Substitutions in a nanobody against Mammaliicoccus thioredoxin

Target, thioredoxin from Mammaliicoccus: MKIIDSFDKLNEKIDAHAFTLIYVSSENCSVCKADHPIVQKMTEDYQIPAYEIVADQVPEAVGQLNLFTSPVVLLYYNQKEVHRQARIIDFDELQYRIEQITNL

Starting nanobody (VHH): QWQLVESGGGLVQAGGSLRLSCTASGFTTPIYPMGWYRQTAGNEREWVALITRRGTALYADSVKGRFTISRDNAKNTVYLQMNSLKPEDTAVYYCTAIAWDTSIGEPAVYWGQGTPVTVSS

Predicted starting complex, target first:
Amino acid sequence: MKIIDSFDKLNEKIDAHAFTLIYVSSENCSVCKADHPIVQKMTEDYQIPAYEIVADQVPEAVGQLNLFTSPVVLLYYNQKEVHRQARIIDFDELQYRIEQITNL
Amino acid sequence: QWQLVESGGGLVQAGGSLRLSCTASGFTTPIYPMGWYRQTAGNEREWVALITRRGTALYADSVKGRFTISRDNAKNTVYLQMNSLKPEDTAVYYCTAIAWDTSIGEPAVYWGQGTPVTVSS
Repeated sequence: MKIIDSFDKLNEKIDAHAFTLIYVSSENCSVCKADHPIVQKMTEDYQIPAYEIVADQVPEAVGQLNLFTSPVVLLYYNQKEVHRQARIIDFDELQYRIEQITNL
Repeated sequence: QWQLVESGGGLVQAGGSLRLSCTASGFTTPIYPMGWYRQTAGNEREWVALITRRGTALYADSVKGRFTISRDNAKNTVYLQMNSLKPEDTAVYYCTAIAWDTSIGEPAVYWGQGTPVTVSS
């Protein structure tokens, strides 16, 4: 996943696509490291544009999107947040939501 | 006290097969995904496969089509069937689980002790 280093660039990516996944990690997060390859593989399998924010490095995104824990997975559809999970990612629920949205 | 116990590692010739197993016990909170990582000396642990609570399997590209992960939820046990093994599959294989850790009030990744796999050419 491409790392985005500003809130403005994040919004550009959300605006550029009908459907986007945002993965929010933090420095020194072992669960974030463990979940990262799994999120990446899932987005590749579904061909979803996916981007990563390291929350420690993008404080404006933290405040604007309420990203006070990690990991966080966000799904955006038509520039609106339609799904969010935090701390423990349920990949069954994530898969279900991705499939639901891709069949719209 | 939680445990993740791997078994099934060993020495096998290229093109051979091994079946790894991992049994989770002593967890007081639900285990979300379980999976496998592997590590060669001097390198970081590499993700291999994951299976969700519902049984959805995900694989790293390097093993897809050769490895199959499965689980028995009643026993909290996962299996990794490794077929068509290559010398580059040689590593220590670690079982993983993600669950809430009540002692720290946060989610954590739990690791087994590892089971060595050697694939000779």

The site spans two stretches of the target, Val31 to Asp45 and Ala86 to Gln95, and mixes hydrophobic and charged side chains. The nanobody starts with its framework against target Ala34, Pro37, Ile38 and Lys41, its CDR2 loop at target Asp92, and its CDR3 loop over target Arg87 and Ile88.

All structures and binding effects here are computed, and none is measured. Numbering is sequential along each chain rather than by an antibody scheme, and residues belong to the nanobody unless marked as the target's. Each step is compared with the parent sequence, the best design so far.

Step 1 is Thr56Tyr, at a CDR2 threonine that hydrogen bonds to target Asp92. The predicted effect is neutral, and the parent sequence stays. Tyrosine instead rests on target Met42 and hydrogen bonds to target Asp45, apparently an even trade.

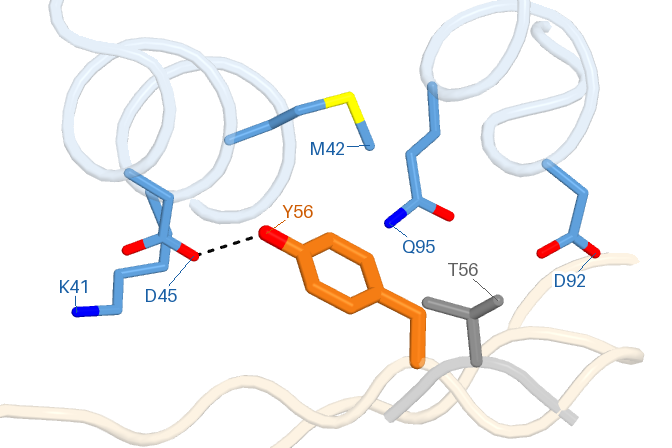
Thr56Tyr, with the old side chain gray, the new one orange, and target residues including Met42, Asp45 and Asp92 blue. These views use one predicted model apiece and draw its polar contacts as dashes; the discussion ignores those that don't recur across predictions.

Step 2 makes Thr102Pro in CDR3, where threonine has no lasting target contact. Predicted binding is about the same, so threonine remains. Proline also stays clear of the target, which probably explains the indifference.

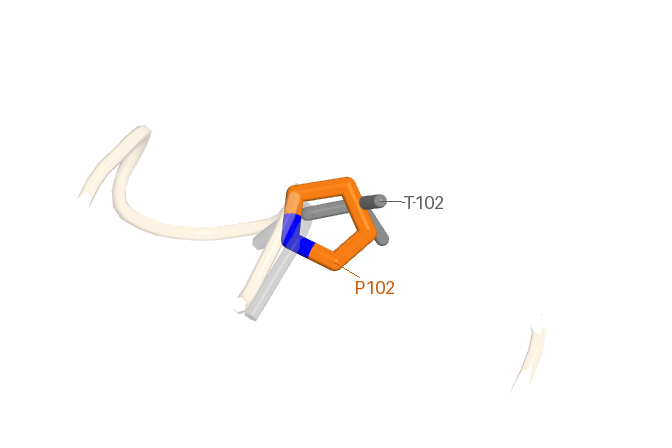
Thr102Pro, with no target residue near enough to draw.

Step 3, Thr52Ser, alters a CDR2 residue that lies against target Asp92 and hydrogen bonds to it. The predicted effect is positive, and Ser52 enters the parent sequence. Serine keeps the bond, while Thr56 gains a backbone hydrogen bond to target Asp92 and packing against target Asp92 and Gln95. Removing a methyl group may let the loop settle closer in this background.

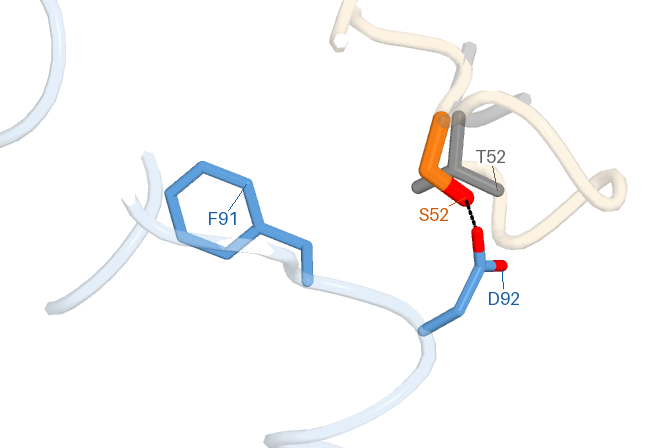
Thr52Ser beside target Phe91 and Asp92.

Step 4 repeats Thr56Tyr, with the threonine now hydrogen bonded to target Asp92 and Gln95. The prediction is neutral, and the substitution is dropped. The ring lies against target Met42, Phe91 and Gln95, plausibly just repaying the lost bonds.

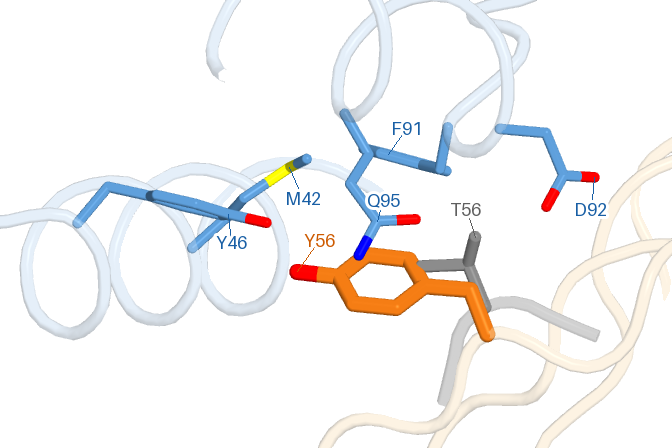
Thr56Tyr among target Met42, Phe91, Asp92 and Gln95.

Step 5 pairs Ser52His, at the hydrogen bond to target Asp92, with Ile98Val, at a CDR3 contact with target Val31. Together they have a strongly negative predicted effect. No reliable binding pose emerges. Histidine may be too bulky here, but neither substitution is isolated.

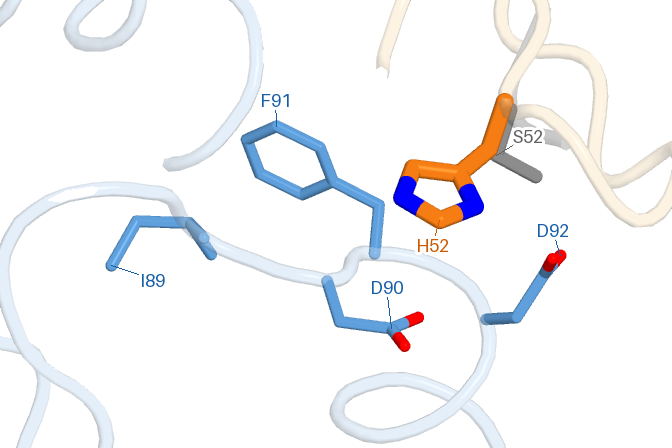
Ser52His near target Asp90, Phe91 and Asp92.

Step 6 tries Leu58Met in CDR2, where leucine rests on target Met42. The predicted effect is negative. Methionine reaches target Ile38 and Phe91 as well, but Thr56 loses the contacts it gained in step 3. The longer side chain may nudge the loop out of place.

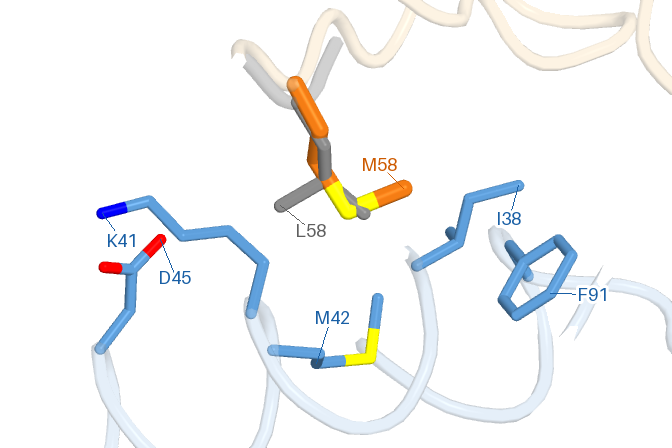
Leu58Met with target Ile38, Met42 and Phe91.

Step 7 is Ile98Arg, replacing the CDR3 isoleucine that touches target Val31. With a positive predicted effect, Arg98 is carried forward. It forms a salt bridge with target Asp35, and pairing that acid with a long, basic side chain likely drives the gain. Pro33 also gains packing on target Phe91 and Tyr37 on target Ala34, while Tyr32 and Thr56 lose contacts.

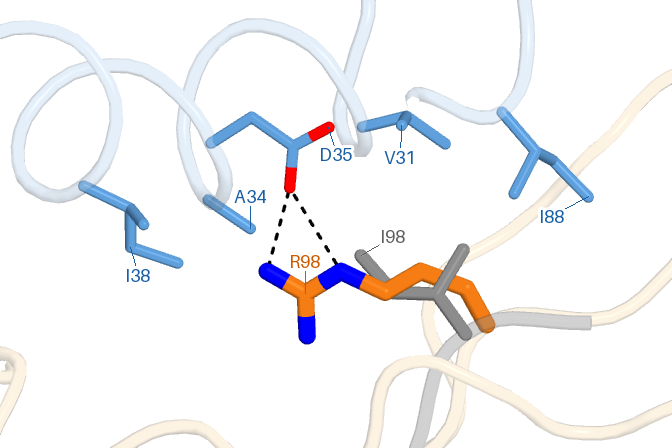
Ile98Arg near target Val31, Asp35 and Ile88.

Step 8 combines Tyr32Ile in CDR1 with Leu50Phe in CDR2. Tyr32 grazes target Ile88, and Leu50 sits on target Ile38 and Phe91. The prediction comes out negative. Ile32 makes no lasting contact, Phe50 keeps leucine's partners, and the recent Pro33 and Tyr37 packing disappears. The larger ring may crowd this patch, though either substitution could be responsible.

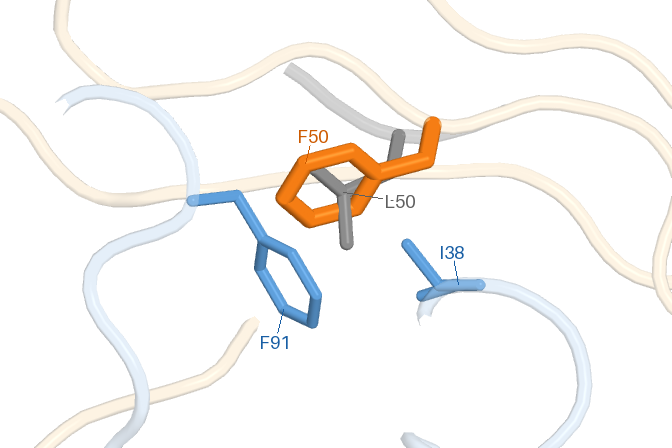
Leu50Phe beside target Ile38 and Phe91.

Step 9 brings Pro33Arg, Ser52Thr, Ala57Thr and Arg98Thr. Pro33 in CDR1 touches target Phe91, Ser52 bonds to target Asp92, Ala57 has no steady partner, and Arg98 pairs with target Asp35. The net predicted effect is neutral, leaving the parent sequence unchanged. Thr52 keeps its bond, and Thr57 and Thr98 have no steady contact. Arg33 takes over the salt bridge to target Asp35, suggesting that another loop can supply the charge.

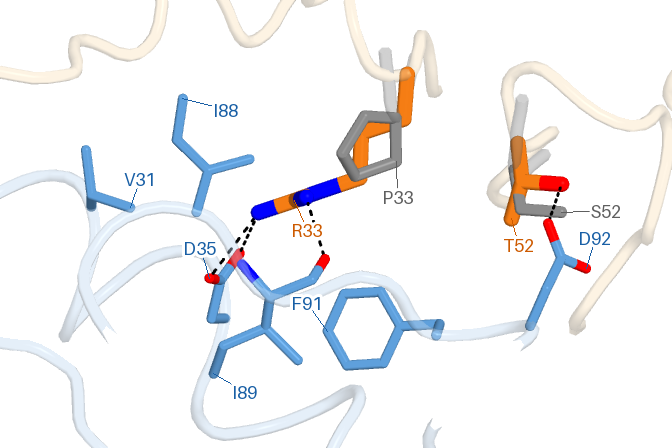
Pro33Arg and Ser52Thr with target Asp35, Ile89, Phe91 and Asp92.

Step 10 makes Thr28Lys, Arg98Val, Ile104Thr and Ala108Lys. Thr28 and Ile104 lack steady contacts, Ala108 brushes target Val31, and Arg98 bridges to target Asp35. This set has a negative predicted effect. Val98 leans on target Ile88, and the other three gain no partners. The missing salt bridge is the likeliest cost.

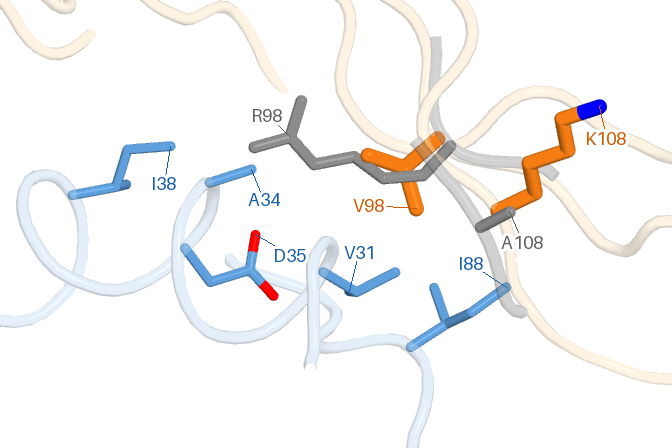
Arg98Val and Ala108Lys near target Val31, Asp35 and Ile88.

Step 11 joins Tyr59Glu, at a faint CDR2 contact with target Lys41, to Arg98Leu, at the bridge to target Asp35. The effect on predicted binding is negative. Glu59 forms no salt bridge with the lysine, and Leu98 packs against target Val31 and Ile88. Hydrophobic contact seems a poor replacement for the charge pair.

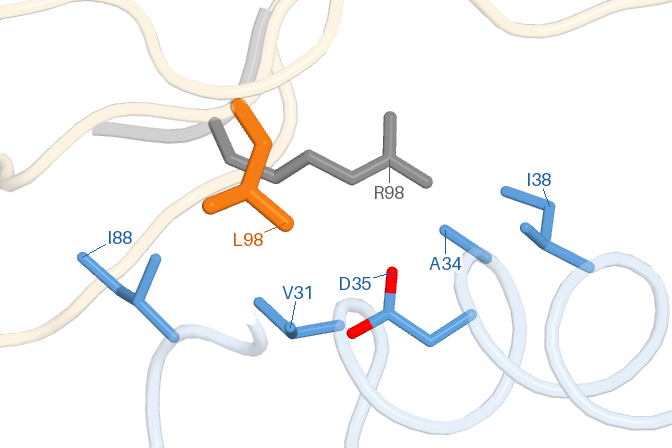
Arg98Leu with target Val31, Asp35 and Ile88.

Step 12 makes Arg53Gly and Gly55Ala in CDR2. Both old residues skim target Asp92, and Arg53 also skims target Asp90. The predicted effect is strongly negative. Gly53 still grazes target Asp92, Ala55 has no steady partner, and Pro33 leaves target Phe91. These small changes do not explain so large a drop; altered loop shape or lost positive charge near two acids might.

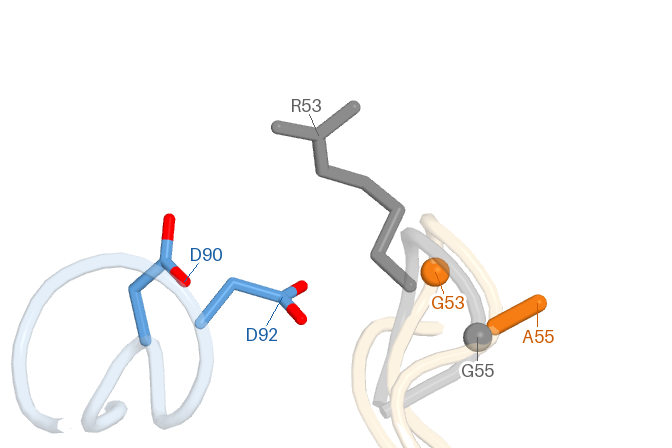
Arg53Gly and Gly55Ala near target Asp90 and Asp92.

Step 13 combines Leu58Ile, where leucine now touches target Met42 and Phe91, with Arg98Thr, at the partner of target Asp35. A strongly negative prediction follows. Ile58 trades target Phe91 for target Lys41, and Thr98 makes no lasting contact. A new salt bridge from Arg54 to target Asp90 apparently cannot cover these losses.

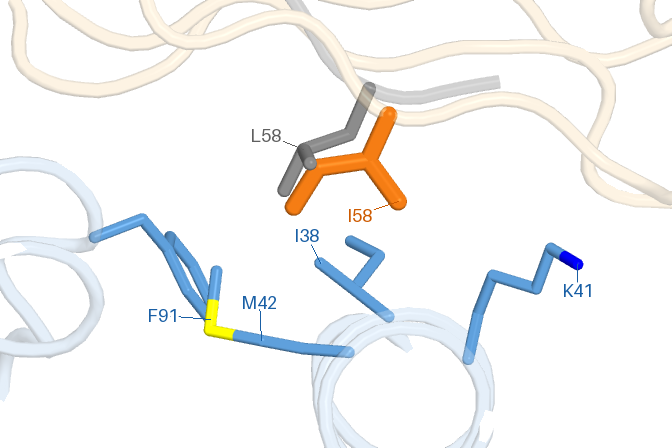
Leu58Ile among target Lys41, Met42 and Phe91.

Step 14 is Ser52Thr with Trp100Tyr. Ser52 bonds to target Asp92, while Trp100 in CDR3 only brushes target Ile88. The predicted effect is positive, and both join the parent sequence. Thr52 keeps the bond and adds packing, Tyr100 lies against target Arg87 and Ile88, and the Gly105 backbone bonds to target Arg87. The smaller ring may seat CDR3 better, though its contribution is not isolated.

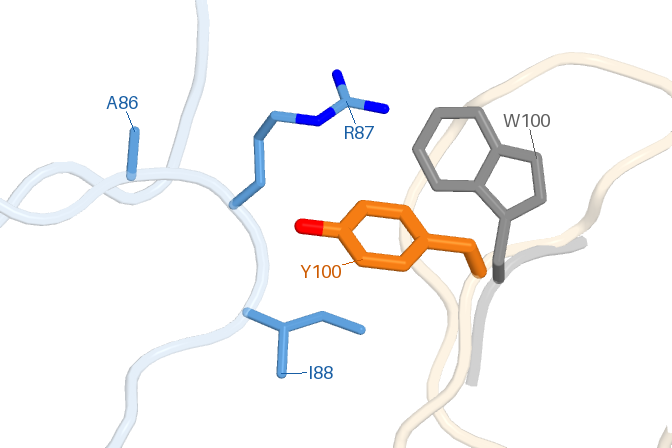
Trp100Tyr beside target Ala86, Arg87 and Ile88.

Step 15 introduces Tyr32His, Leu58Pro, Arg98Lys and Glu106Lys. Tyr32 and Leu58 now touch the target only lightly, while Arg98 and Glu106 form salt bridges with target Asp35 and Arg87, respectively. The modelled effect is strongly negative. The pose shifts, bringing His32 to target Asp92 and Pro58 to target Pro37 and Ile38, and Tyr37 and Trp47 lose framework contacts. Lys98 bonds to the backbone of target Ile89, and Lys106 faces the like charge of target Arg87. Losing both bridges probably contributes.

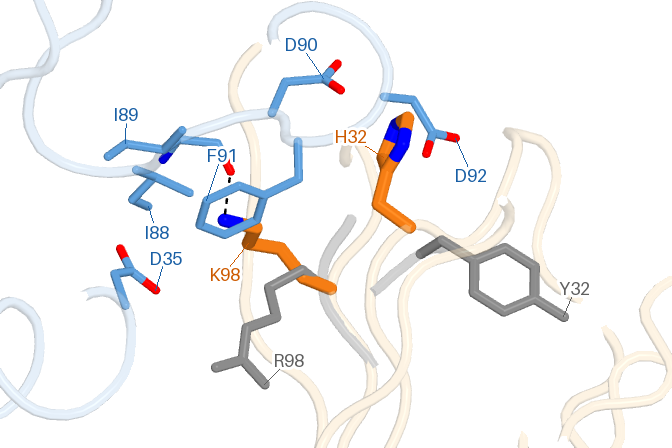
Arg98Lys and Tyr32His near target Asp35, Ile89 and Asp92, with the old binder overlaid on the new pose.

Step 16 makes Tyr59Ala, Arg98Ile, Tyr100Phe and Pro107Arg. Tyr59 grazes target Lys41, Arg98 pairs with target Asp35, and Tyr100 and Pro107 cover target Arg87 and Ile88. Here too the predicted effect is strongly negative. In a shifted pose, Ala59 stays marginal, Ile98 keeps only target Ile88, and Phe100 loses contact. Arg107 finds new partners, including a salt bridge to target Glu93, seemingly too little to offset the disrupted CDR3 fit.

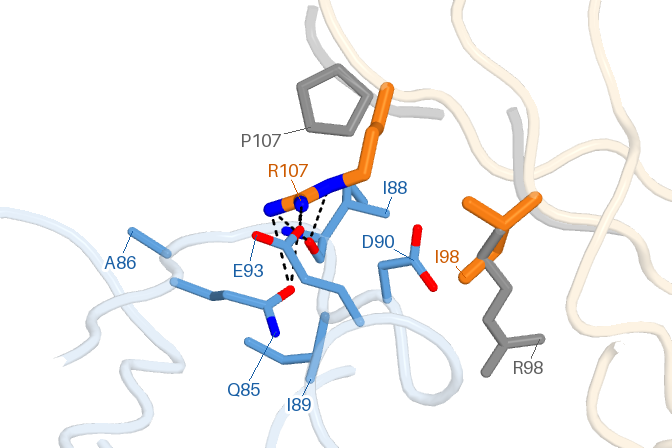
Pro107Arg and Arg98Ile near target Gln85, Ile88 and Glu93, with the old binder overlaid on the new pose.

Step 17 returns to Thr56Tyr, with threonine hydrogen bonded to target Asp92. This time the predicted effect is negative. Tyrosine rests on target Met42 and Gln95, while Tyr37, Leu50 and Asp61 lose packing. Whether the ring repays the lost bond appears to depend on the surrounding sequence.

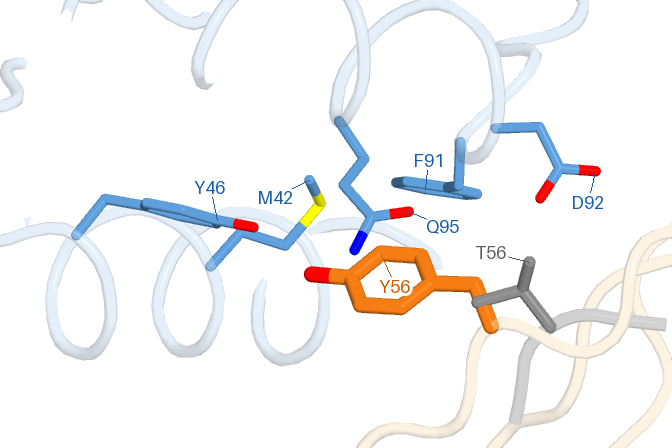
Thr56Tyr with target Met42, Asp92 and Gln95.

Step 18 is Arg98Thr alone, where arginine bridges to target Asp35 and lies on target Ile88. Its predicted effect is strongly negative. Threonine merely grazes target Ile88, and Pro33, Arg54 and Asp61 lose contacts too. This supports the inference that the bridge anchors the interface and that Arg33 compensates in step 9.

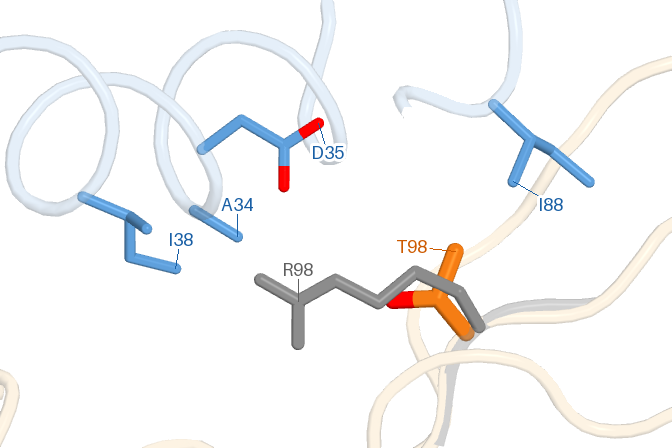
Arg98Thr near target Asp35 and Ile88.

Step 19 combines Thr56Tyr, Ala57Thr, Ile104Ser and Ala108Val. Thr56 bonds to target Asp92, Ala108 brushes target Val31, and the others have no steady partners. The predicted effect is positive, and all four are kept. Tyr56 rests on target Gln95, while the other three gain no contacts. Since Thr56Tyr alone is unfavorable in this parent sequence, one or more of its companions seems to matter, but the contacts do not show how.

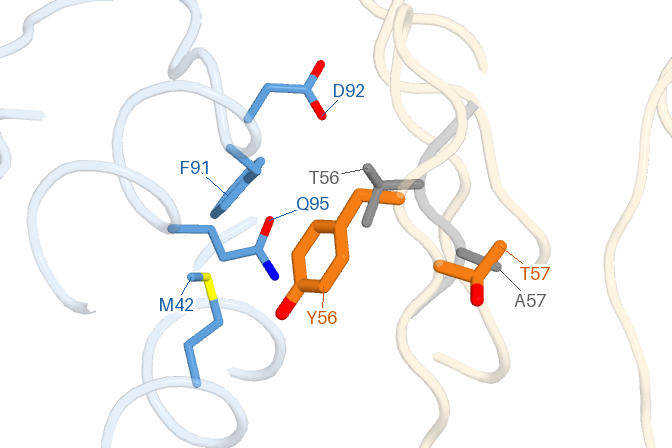
Thr56Tyr and Ala57Thr near target Met42, Asp92 and Gln95.

The best design overall comes from step 19: QWQLVESGGGLVQAGGSLRLSCTASGFTTPIYPMGWYRQTAGNEREWVALITRRGYTLYADSVKGRFTISRDNAKNTVYLQMNSLKPEDTAVYYCTARAYDTSSGEPVVYWGQGTPVTVSS

It differs from the start by Thr56Tyr, Ala57Thr, Ile98Arg, Trp100Tyr, Ile104Ser and Ala108Val, with position 52 back at threonine. The cumulative predicted effect is strongly positive, and the interface is modelled with confidence.

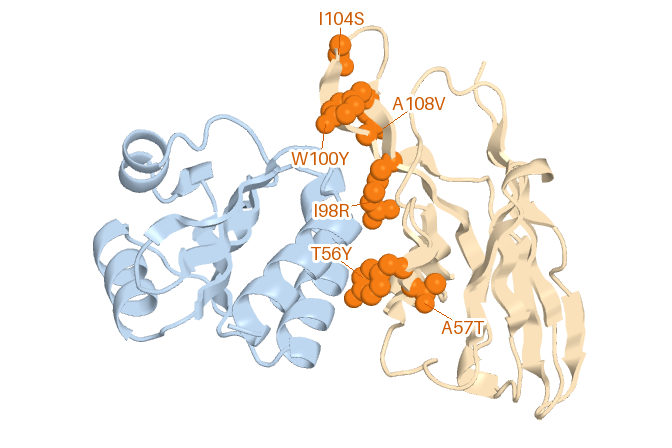
The final complex, with the target pale blue, the nanobody pale orange, and side chains that differ from the start as orange spheres.

Against this target, the predictions most clearly favor an arginine that reaches target Asp35, best supported at position 98. They also favor a small hydroxyl side chain at 52 that, with the Arg54 backbone, hydrogen bonds to target Asp92, and Tyr100 and Pro107 lying over target Arg87 and Ile88. Pro33, Trp47, Leu50 and Leu58 supply nonpolar cover for target Pro37, Ile38, Met42 and Phe91, while Tyr37 bonds to the backbone of target Ala34. Tyrosine at 56 is favored only in combination.

The predictions argue against leaving target Asp35 without a positive partner and against methionine at 58. With less certainty, because the substitutions come in groups, they also disfavor other replacements of Leu58, bulky rings at 50 or 52, changes to Arg53 and Gly55, and positive charge at 106 or 107, near target Arg87.